Substitutions in a minibinder against DNA G/T mismatch repair endonuclease

The target was DNA G/T mismatch repair endonuclease: MTDVFTPEKRSWVMSRIRSKGTGIDIKMKEILTHTGIKFEMYPQIPGNPDFASRRLGITVFCDGDFWHGYDYRRGKIPKKQFWRNKIECNMERDLYVSGMLRSNGWSVLRFWEHDIDGNPDKCSGKIQRKIRERSARRGSKQSGRGSGRRAARHDSR

The starting binder was: SEARRLFEQGLEDIRLALEEDSDSMRAAVFQEVQAIAGDNPIVQRLLREQETLPREEAKRRAEAELRAARQ

Here is the predicted structure of the unmutated complex.
Amino acid sequence: MTDVFTPEKRSWVMSRIRSKGTGIDIKMKEILTHTGIKFEMYPQIPGNPDFASRRLGITVFCDGDFWHGYDYRRGKIPKKQFWRNKIECNMERDLYVSGMLRSNGWSVLRFWEHDIDGNPDKCSGKIQRKIRERSARRGSKQSGRGSGRRAARHDSR
Amino acid sequence: SEARRLFEQGLEDIRLALEEDSDSMRAAVFQEVQAIAGDNPIVQRLLREQETLPREEAKRRAEAELRAARQ
């Protein structure tokens, strides 16, 4: 099967198009609006986060349970290798992108679809904690250094 | 053209998804196809049909549209 887009370009196109109809991005926008902090939706930042606060250095990703591997790691494996490859590629890209953003001074928050839909207060709590941490860092010396432990684990979801 | 490539990709993705047994997997693919090619009337029809037709019939219709698009 020949795909006109590379996996990276296809992921970028899908991310831009998701804004037209994904309920979890819209729900996350509502959650972020209630923080009182300005978050830009679909910013032009490497890695294509769904939201970012440039002032606080925070990026937010809304990860679908199927395409980003939540279901896959729990045994929901597609029959076709084509779909398995797409999921695994996304999982690898997610690790790379989170690491790259962190190494460039961004905090990276990733939220699963099922948490955004069914547990929005949990998502809000994590966001508020990160806002407080980054606000405190602005009141002291700026840290451009990412945490290797947090970047390497990618478990904050 | 870009629109034509996305249309053919959407048809192929529908066809392949209809071979999967998992309802949630098929729904995830259909949601993606709606986002990238859902303005196309043939894609819209196929997405509606997969909700109402037996899966094998929906697959046959997607296959027929893919063949037609490749001509």
């Amino acid at each position: 099967m020949t795909d006109v887009f590379t996996p990276e370009k296809r992921s970028w196109v899908m991310s831009r198009i998701r804004s037209k109809g994904t309920g979890i991005d819209i729900k996350m926008k509502e959650i972020l609006t209630h923080t009182g902090i300005k978050f830009e939706m679909y910013p032009q930042i490497p890695g294509n986060p769904d939201f970012a606060s440039r002032r606080l250095g925070i990026t937010v990703f809304c990860d679908g349970d199927f395409w980003h591997g939540y279901d896959y790691r729990r045994g929901k494996i597609p029959k076709k290798q084509f779909w398995r490859n797409k999921i695994e590629c996304n999982m690898e890209r997610d690790l790379y992108v989170s690491g790259m953003l962190r190494s460039n001074g961004w905090s990276v928050l990733r939220f699963w679809e099922h948490d955004i839909d069914g547990n929005p207060d949990k998502c809000s709590g994590k966001i508020q904690r990160k806002i407080r941490e980054r606000s405190a860092r602005r009141g002291s010396k700026q840290s451009g250094r990412g945490s290797g432990r947090r970047a390497a684990r990618h478990d904050s979801r | 053209s870009e629109a034509r490539r996305l249309f053919e990709q959407g048809l192929e993705d529908i066809r392949l998804a209809l071979e999967e047994d998992s309802d949630s997997m098929r729904a995830a693919v259909f949601q993606e196809v709606q986002a990238i090619a859902g303005d196309n009337p043939i894609v819209q029809r196929l997405l509606r049909e997969q909700e109402t037709l037996p899966r094998e019939e929906a697959k046959r219709r997607a296959e027929a549209e893919l063949r037609a698009a490749r001509q």

All structures and binding outcomes here came from computed models of the complex, and none was measured.

The first mutant had valine in place of Met25 and tryptophan in place of Ala28, both on binder helix 2. Per the model, the pair probably impaired recognition of the target. Met25 had rested against target Phe66, Pro78 and Trp83, and Ala28 against the same Phe66. The mutant could not be placed reliably, perhaps because valine lacked reach or tryptophan lacked room. The starting design remained the running best.

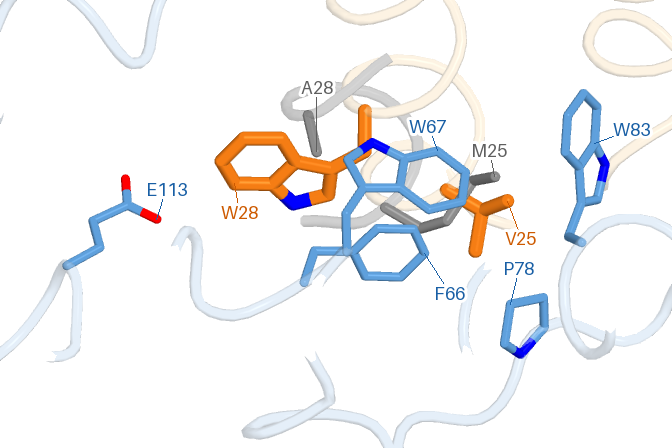
Valine in place of Met25 and tryptophan in place of Ala28, with old side chains gray, new ones orange, and target residues including Phe66, Pro78 and Trp83 blue. Dashes in these pictures mark polar contacts in a single prediction; the text goes by what most predictions agree on, which may be fewer bonds.

The predicted effect of valine in place of Glu20 and aspartate in place of Glu32 was about neutral. Glu20, in the binder's first loop, had touched target Pro78, Lys79 and Trp83 and hydrogen-bonded to the backbone of Lys79 and Lys80. In a different pose, valine met target Trp67 and Trp83, while position 32 on helix 2 lost its salt bridge to target Lys86. New nonpolar packing may have offset the polar losses.

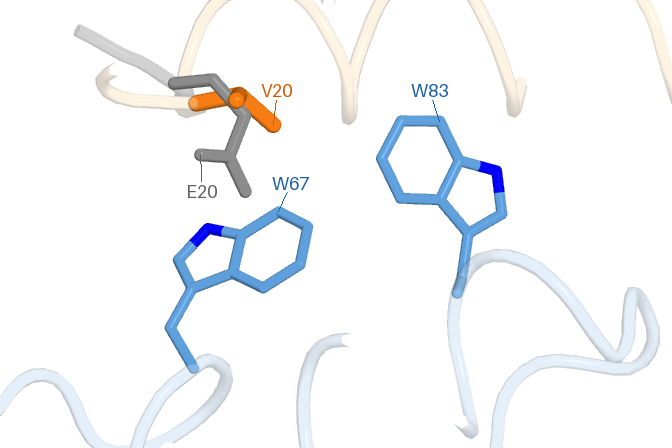
Valine in place of Glu20 near target Trp67 and Trp83, with the old binder overlaid on the new pose.

Consider next aspartate in place of both Leu6 and Glu32. Predicted binding hardly changed. Position 6, on binder helix 1, made no lasting contact either way. The shorter acid at 32 traded the salt bridge with target Lys86 for contact with target Trp67, suggesting that the bridge was dispensable.

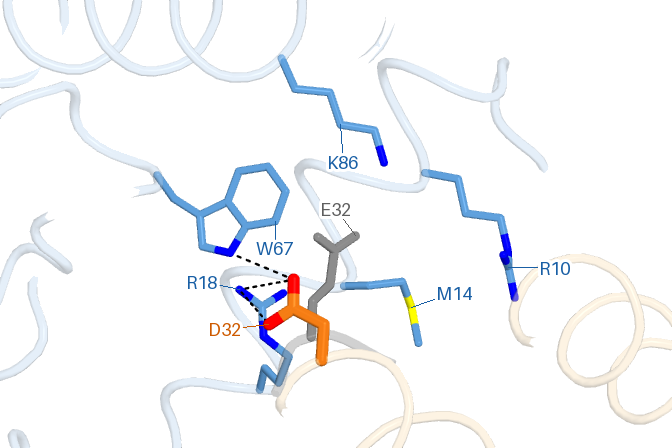
Aspartate in place of Glu32, with target Arg10, Met14, Arg18, Trp67 and Lys86.

Incorporating lysine in place of Asp13 and tyrosine in place of Ser24 left expected affinity about the same. On helix 1, lysine kept the contact with target Trp83 but brought a like charge near target Lys86. On helix 2, where serine had been unengaged, tyrosine lay against target Phe66 and Asp71 and hydrogen-bonded to the latter. Repulsion and added contact may have cancelled.

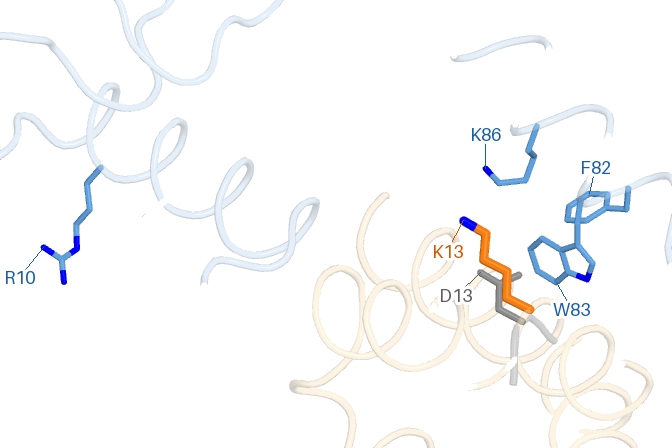
Lysine in place of Asp13, with target Arg10, Phe82, Trp83 and Lys86.

Per the model, arginine in place of Glu32 and aspartate in place of Ile36, both on helix 2, probably enhanced recognition. Position 32 gave up target Lys86 and settled against target Trp67, whose aromatic ring is a natural partner for a flat, cationic group. Position 36 had no stable contact before or after. The pose shifted, and binder Asp23 gained contact with target Val4 and hydrogen bonds to the backbone of target Asp3 and Phe5. Neither substitution could be credited alone, and both were carried forward in the new running best.

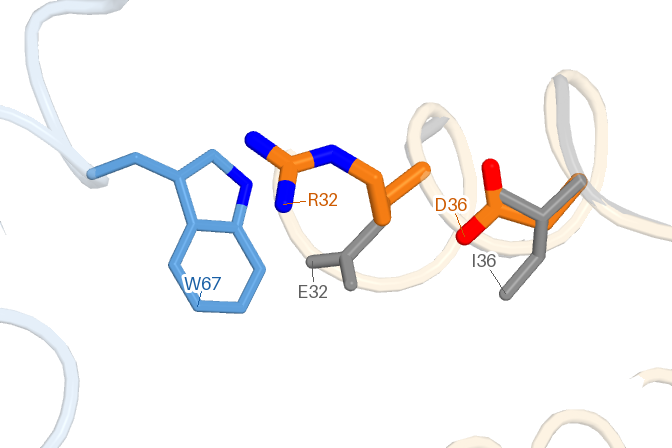
Arginine in place of Glu32 and aspartate in place of Ile36, with target Trp67 and the old binder overlaid on the new pose.

The computed effect of phenylalanine in place of Gln31, on helix 2, was strongly detrimental. Glutamine had only grazed target Ile17 and Glu113, and the ring found no lasting partner. Elsewhere, binder Glu20 lost its hold on target Pro78 and Lys79. That loss may have outweighed its new hydrogen bond to target Trp83 and a new salt bridge from binder Asp13 to target Lys86.

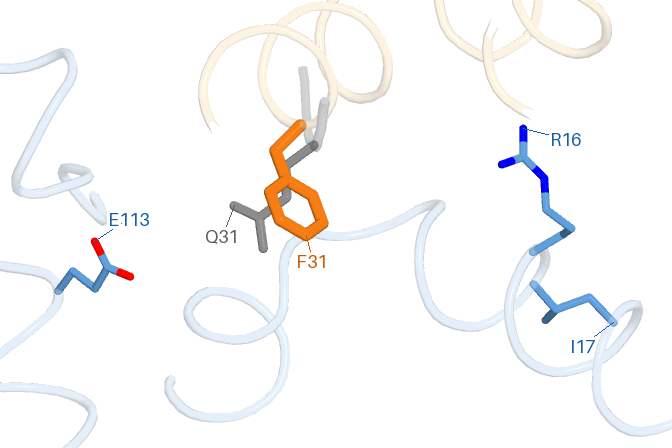
Phenylalanine in place of Gln31, with target Arg16, Ile17 and Glu113.

Now take threonine in place of Glu20 with serine in place of Met25. Together they badly hurt predicted binding, and no dependable pose emerged. Glu20 had bonded to the backbone of target Lys79 and Lys80, while Met25 had spanned target Phe66, Lys76, Ile77 and Pro78. Short polar side chains probably could not cover those distances.

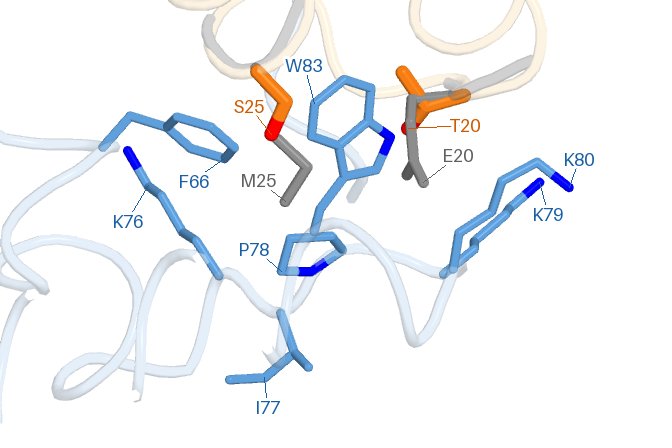
Threonine in place of Glu20 and serine in place of Met25, overlaid on the earlier pose, with target Phe66, Lys76 through Lys80, and Trp83.

Incorporating tryptophan in place of Leu16 and serine in place of Arg32 sharply reduced expected affinity. Leu16, on helix 1, had sat against target Phe82 and Trp83, and Arg32 against target Trp67. The mutant's placement was uncertain. The indole may have crowded the first site, or serine may have left the second uncovered.

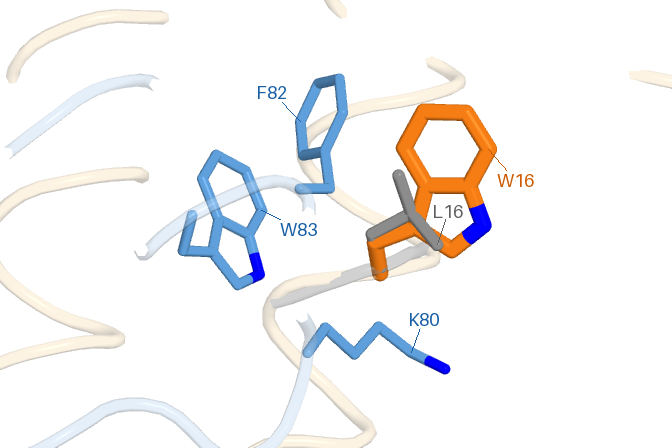
Tryptophan in place of Leu16, overlaid on the earlier pose, with target Lys80, Phe82 and Trp83.

Per the model, phenylalanine in place of Ala28 probably impaired recognition severely. Alanine had fitted against target Phe66, its backbone hydrogen-bonded to target Trp67. This substitution alone left no trustworthy pose, suggesting that helix 2 approached the target too closely here to accommodate a ring.

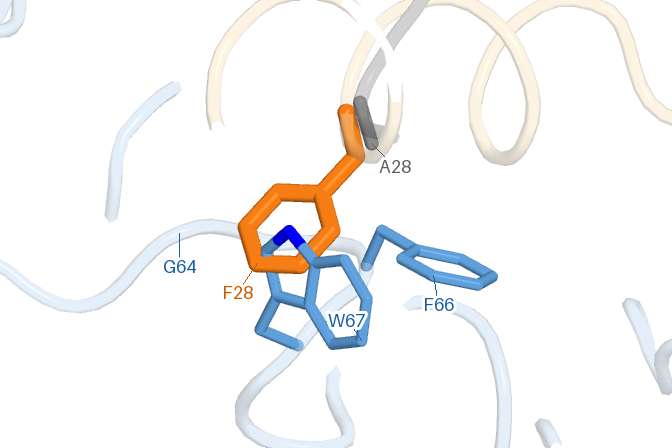
Phenylalanine in place of Ala28, overlaid on the earlier pose, with target Gly64, Phe66 and Trp67.

The predicted effect of leucine in place of Gln50, on helix 3, and arginine in place of Ala68, on helix 4, was favorable. The contacts did not explain why. Position 50 lost a backbone hydrogen bond to target Arg10, and neither new residue held on to the target. As the pose shifted, binder Glu19 also lost its salt bridge to target Lys80, and binder Asp23 let go of target Asp3 and Val4. Both substitutions joined the running best.

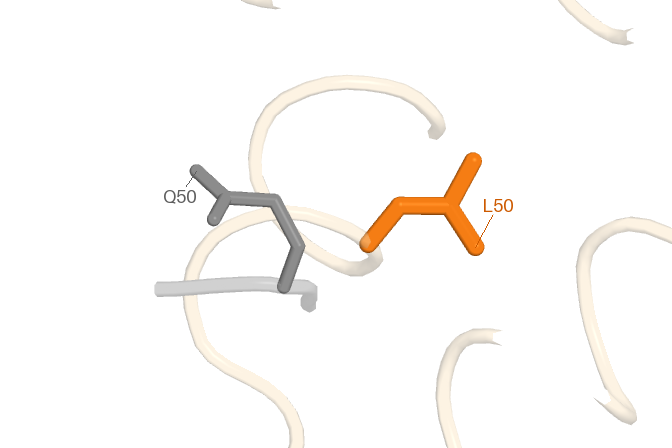
Leucine in place of Gln50, with the old binder overlaid on the new pose.

Turn to phenylalanine in place of Met25. It greatly hurt modelled binding. Methionine had touched target Phe66 and Trp83, and the ring reached both of these plus Pro78, but in a different pose. A flexible chain may have fitted this nonpolar patch in a way that a rigid ring could not.

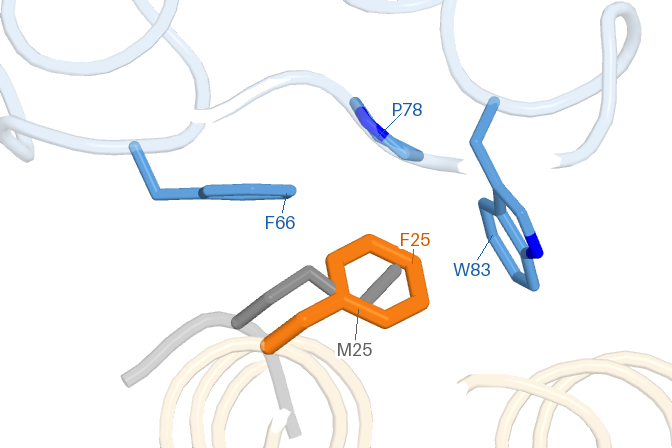
Phenylalanine in place of Met25, with target Phe66, Pro78 and Trp83.

Incorporating glutamate in place of Arg32 and alanine in place of Leu53 lowered predicted affinity by a wide margin. Where arginine had lain against target Trp67, glutamate only brushed it, and binder loop position 53 stayed out of the interface. The pose shifted, giving binder Ser24 a hydrogen bond to target Lys76. Poorer packing at 32 was a plausible cause, though losing the leucine might also have disturbed the fold.

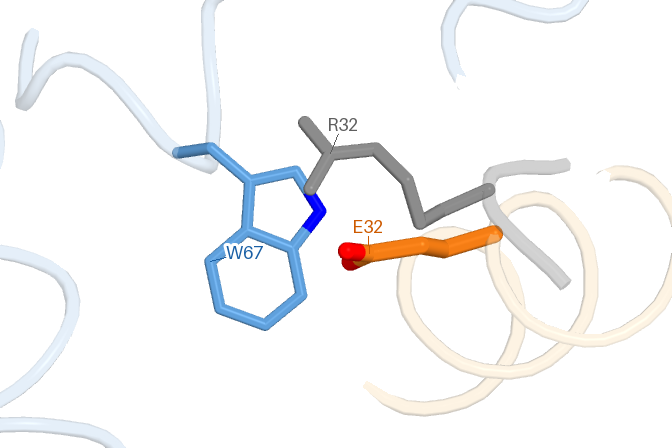
Glutamate in place of Arg32, with target Trp67.

Per the model, tyrosine in place of Arg32 and leucine in place of Asp36 probably impaired recognition. In a different pose, tyrosine kept target Trp67, added Val13, Met14, Ile17 and Trp83, and hydrogen-bonded to target Arg10. Leucine reached target Phe5 and Val13, where aspartate had been free. The more hydrophobic helix may have drawn the binder into a less favorable orientation despite its broader contact.

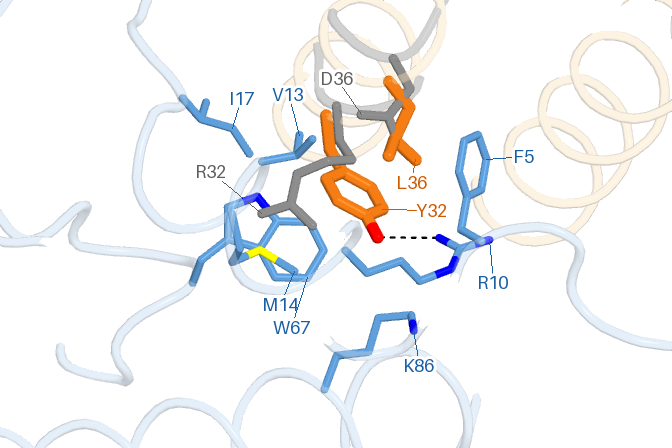
Tyrosine in place of Arg32 and leucine in place of Asp36, with target residues including Phe5, Arg10, Val13 and Trp67, and the old binder overlaid on the new pose.

The computed effect of isoleucine in place of both Asp36 and Val43 was detrimental. Neither original residue had engaged the target. After a shift in pose, Ile36 skimmed target Val13 and Arg18, Ile43 on helix 3 met target Val4, and binder Glu19 regained its salt bridge to target Lys80. These gains did not account for the decline, though a hydrophobic residue at 36 had again accompanied a poorer result.

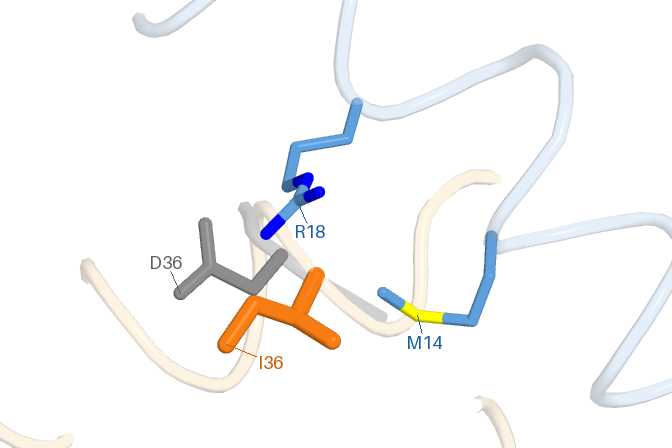
Isoleucine in place of Asp36, with target Met14 and Arg18 and the old binder overlaid on the new pose.

Then came proline in place of Asp13 with leucine in place of Glu20. The pair severely hurt predicted binding and left the pose unresolved. Asp13 had touched target Trp83, and proline may have distorted helix 1. Leucine, for its part, had no side-chain oxygen to reproduce glutamate's hydrogen bonds to the backbone of target Lys79 and Lys80.

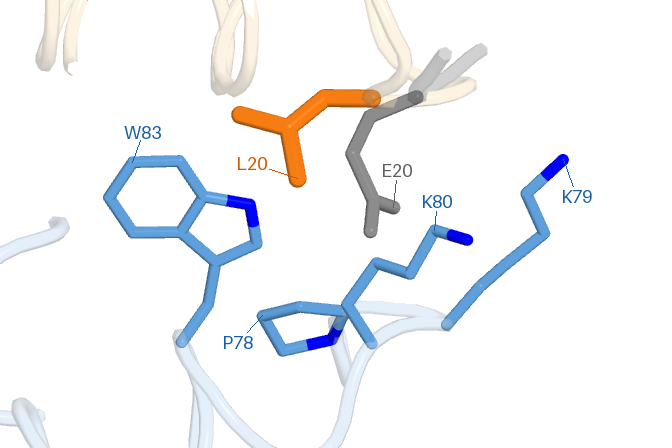
Leucine in place of Glu20, overlaid on the earlier pose, with target Pro78, Lys79, Lys80 and Trp83.

Incorporating methionine in place of Ala17 and histidine in place of Ser24 greatly reduced expected affinity. Ala17, on helix 1, had made glancing contact with target Trp83, and Ser24 had no regular partner. The mutant found no convincing pose. Since tyrosine had been tolerated at 24 in an earlier mutant, crowding at 17 seemed the likelier cause, though it was not tested alone.

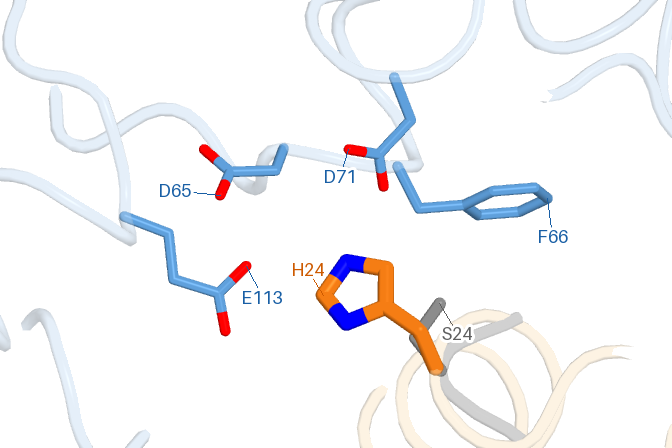
Histidine in place of Ser24, overlaid on the earlier pose, with target Asp65, Phe66, Asp71 and Glu113.

Per the model, histidine in place of Ala28 and glutamate in place of Arg32 probably impaired recognition. Histidine kept target Phe66 and added a hydrogen bond to target Lys76, while glutamate kept target Trp67 and added a salt bridge to target Lys86. The pose was different, however, and the polar gains may not have repaid the added bulk at 28 or the loss of arginine.

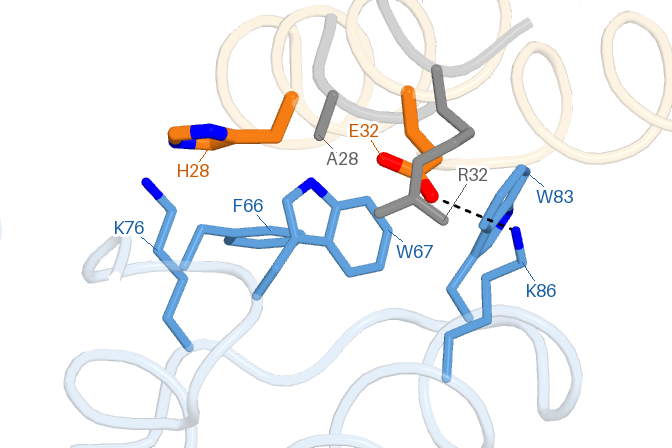
Histidine in place of Ala28 and glutamate in place of Arg32, with target Phe66, Trp67, Lys76 and Lys86 and the old binder overlaid on the new pose.

The predicted effect of lysine in place of Glu20 was strongly detrimental, and the binder could no longer be positioned with confidence. Glutamate had nestled against target Pro78, Lys79 and Trp83 and accepted hydrogen bonds from the backbone of target Lys79 and Lys80. Lysine's side chain could not accept those bonds, and its charge was probably repelled by this basic loop.

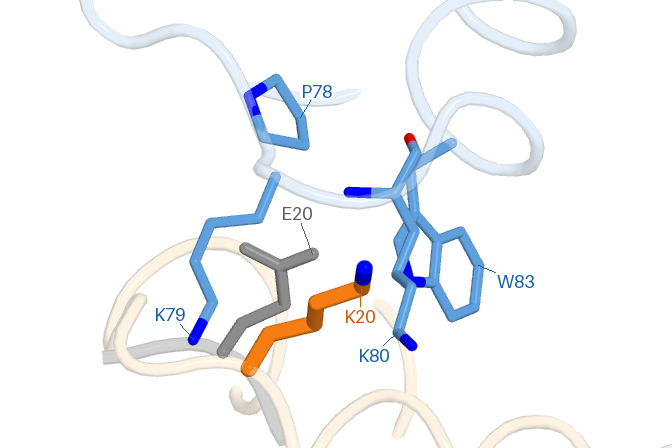
Lysine in place of Glu20, overlaid on the earlier pose, with target Pro78, Lys79, Lys80 and Trp83.

Consider tyrosine in place of Asp13. It helped predicted binding and was kept in the running best. Aspartate had touched only target Trp83, whereas tyrosine, in a different pose, lay against target Trp67, Phe82, Trp83 and Lys86. Its ring probably complemented this aromatic cluster better than a small carboxylate had.

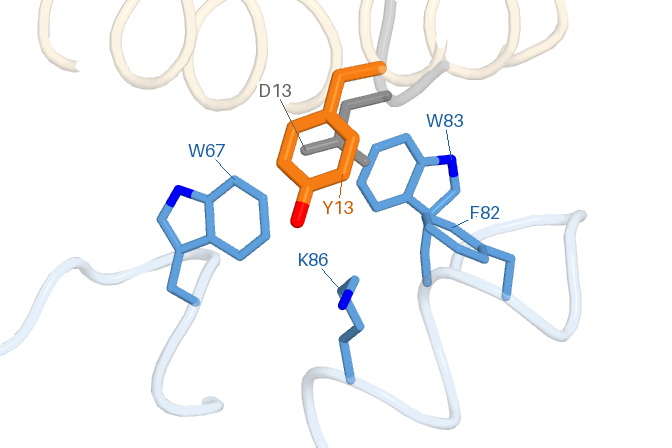
Tyrosine in place of Asp13, with target Trp67, Phe82, Trp83 and Lys86 and the old binder overlaid on the new pose.

That mutant was the best overall, with a confidently modelled interface and far better predicted binding than the start. It carried Tyr13, Arg32, Asp36, Leu50 and Arg68: SEARRLFEQGLEYIRLALEEDSDSMRAAVFQRVQADAGDNPIVQRLLRELETLPREEAKRRAEAELRRARQ

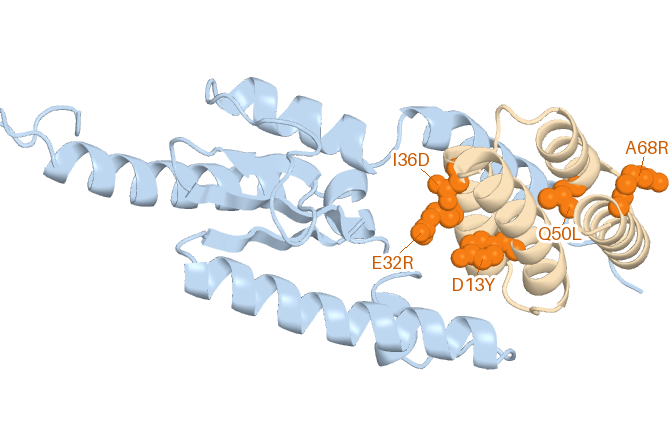
The whole final complex, with the target pale blue, the binder pale orange and side chains that differ from the start as orange spheres.

The predictions favored a binder that covered the target's aromatic patch of Phe66, Trp67, Phe82 and Trp83 with side chains of well-matched size. On the binder, that meant tyrosine at 13, leucine at 16, flexible methionine at 25 and small alanine at 28, supported by the unvaried Val29. Arginine at 32, against target Trp67, was favored together with aspartate at 36. The target's Lys79 and Lys80 were matched by binder acids, with Glu20 holding their backbone and Glu19 and Asp21 forming salt bridges. In the final pose, binder Asp23, Arg26, Ala27, Phe30, Gln31 and Gln34 also lined the target's N-terminal segment. Leu50 and Arg68 helped as a pair, for no visible interfacial reason.

The predictions argued most clearly against lysine at binder position 20 and phenylalanine at 25, 28 or 31, each tested alone. Paired substitutions also cautioned against proline at 13, extra bulk at 16 or 17, short side chains at 25, giving up arginine at 32 and hydrophobic residues at 36. Extra contacts alone were a poor guide, since several mutants gained them and still lost predicted affinity.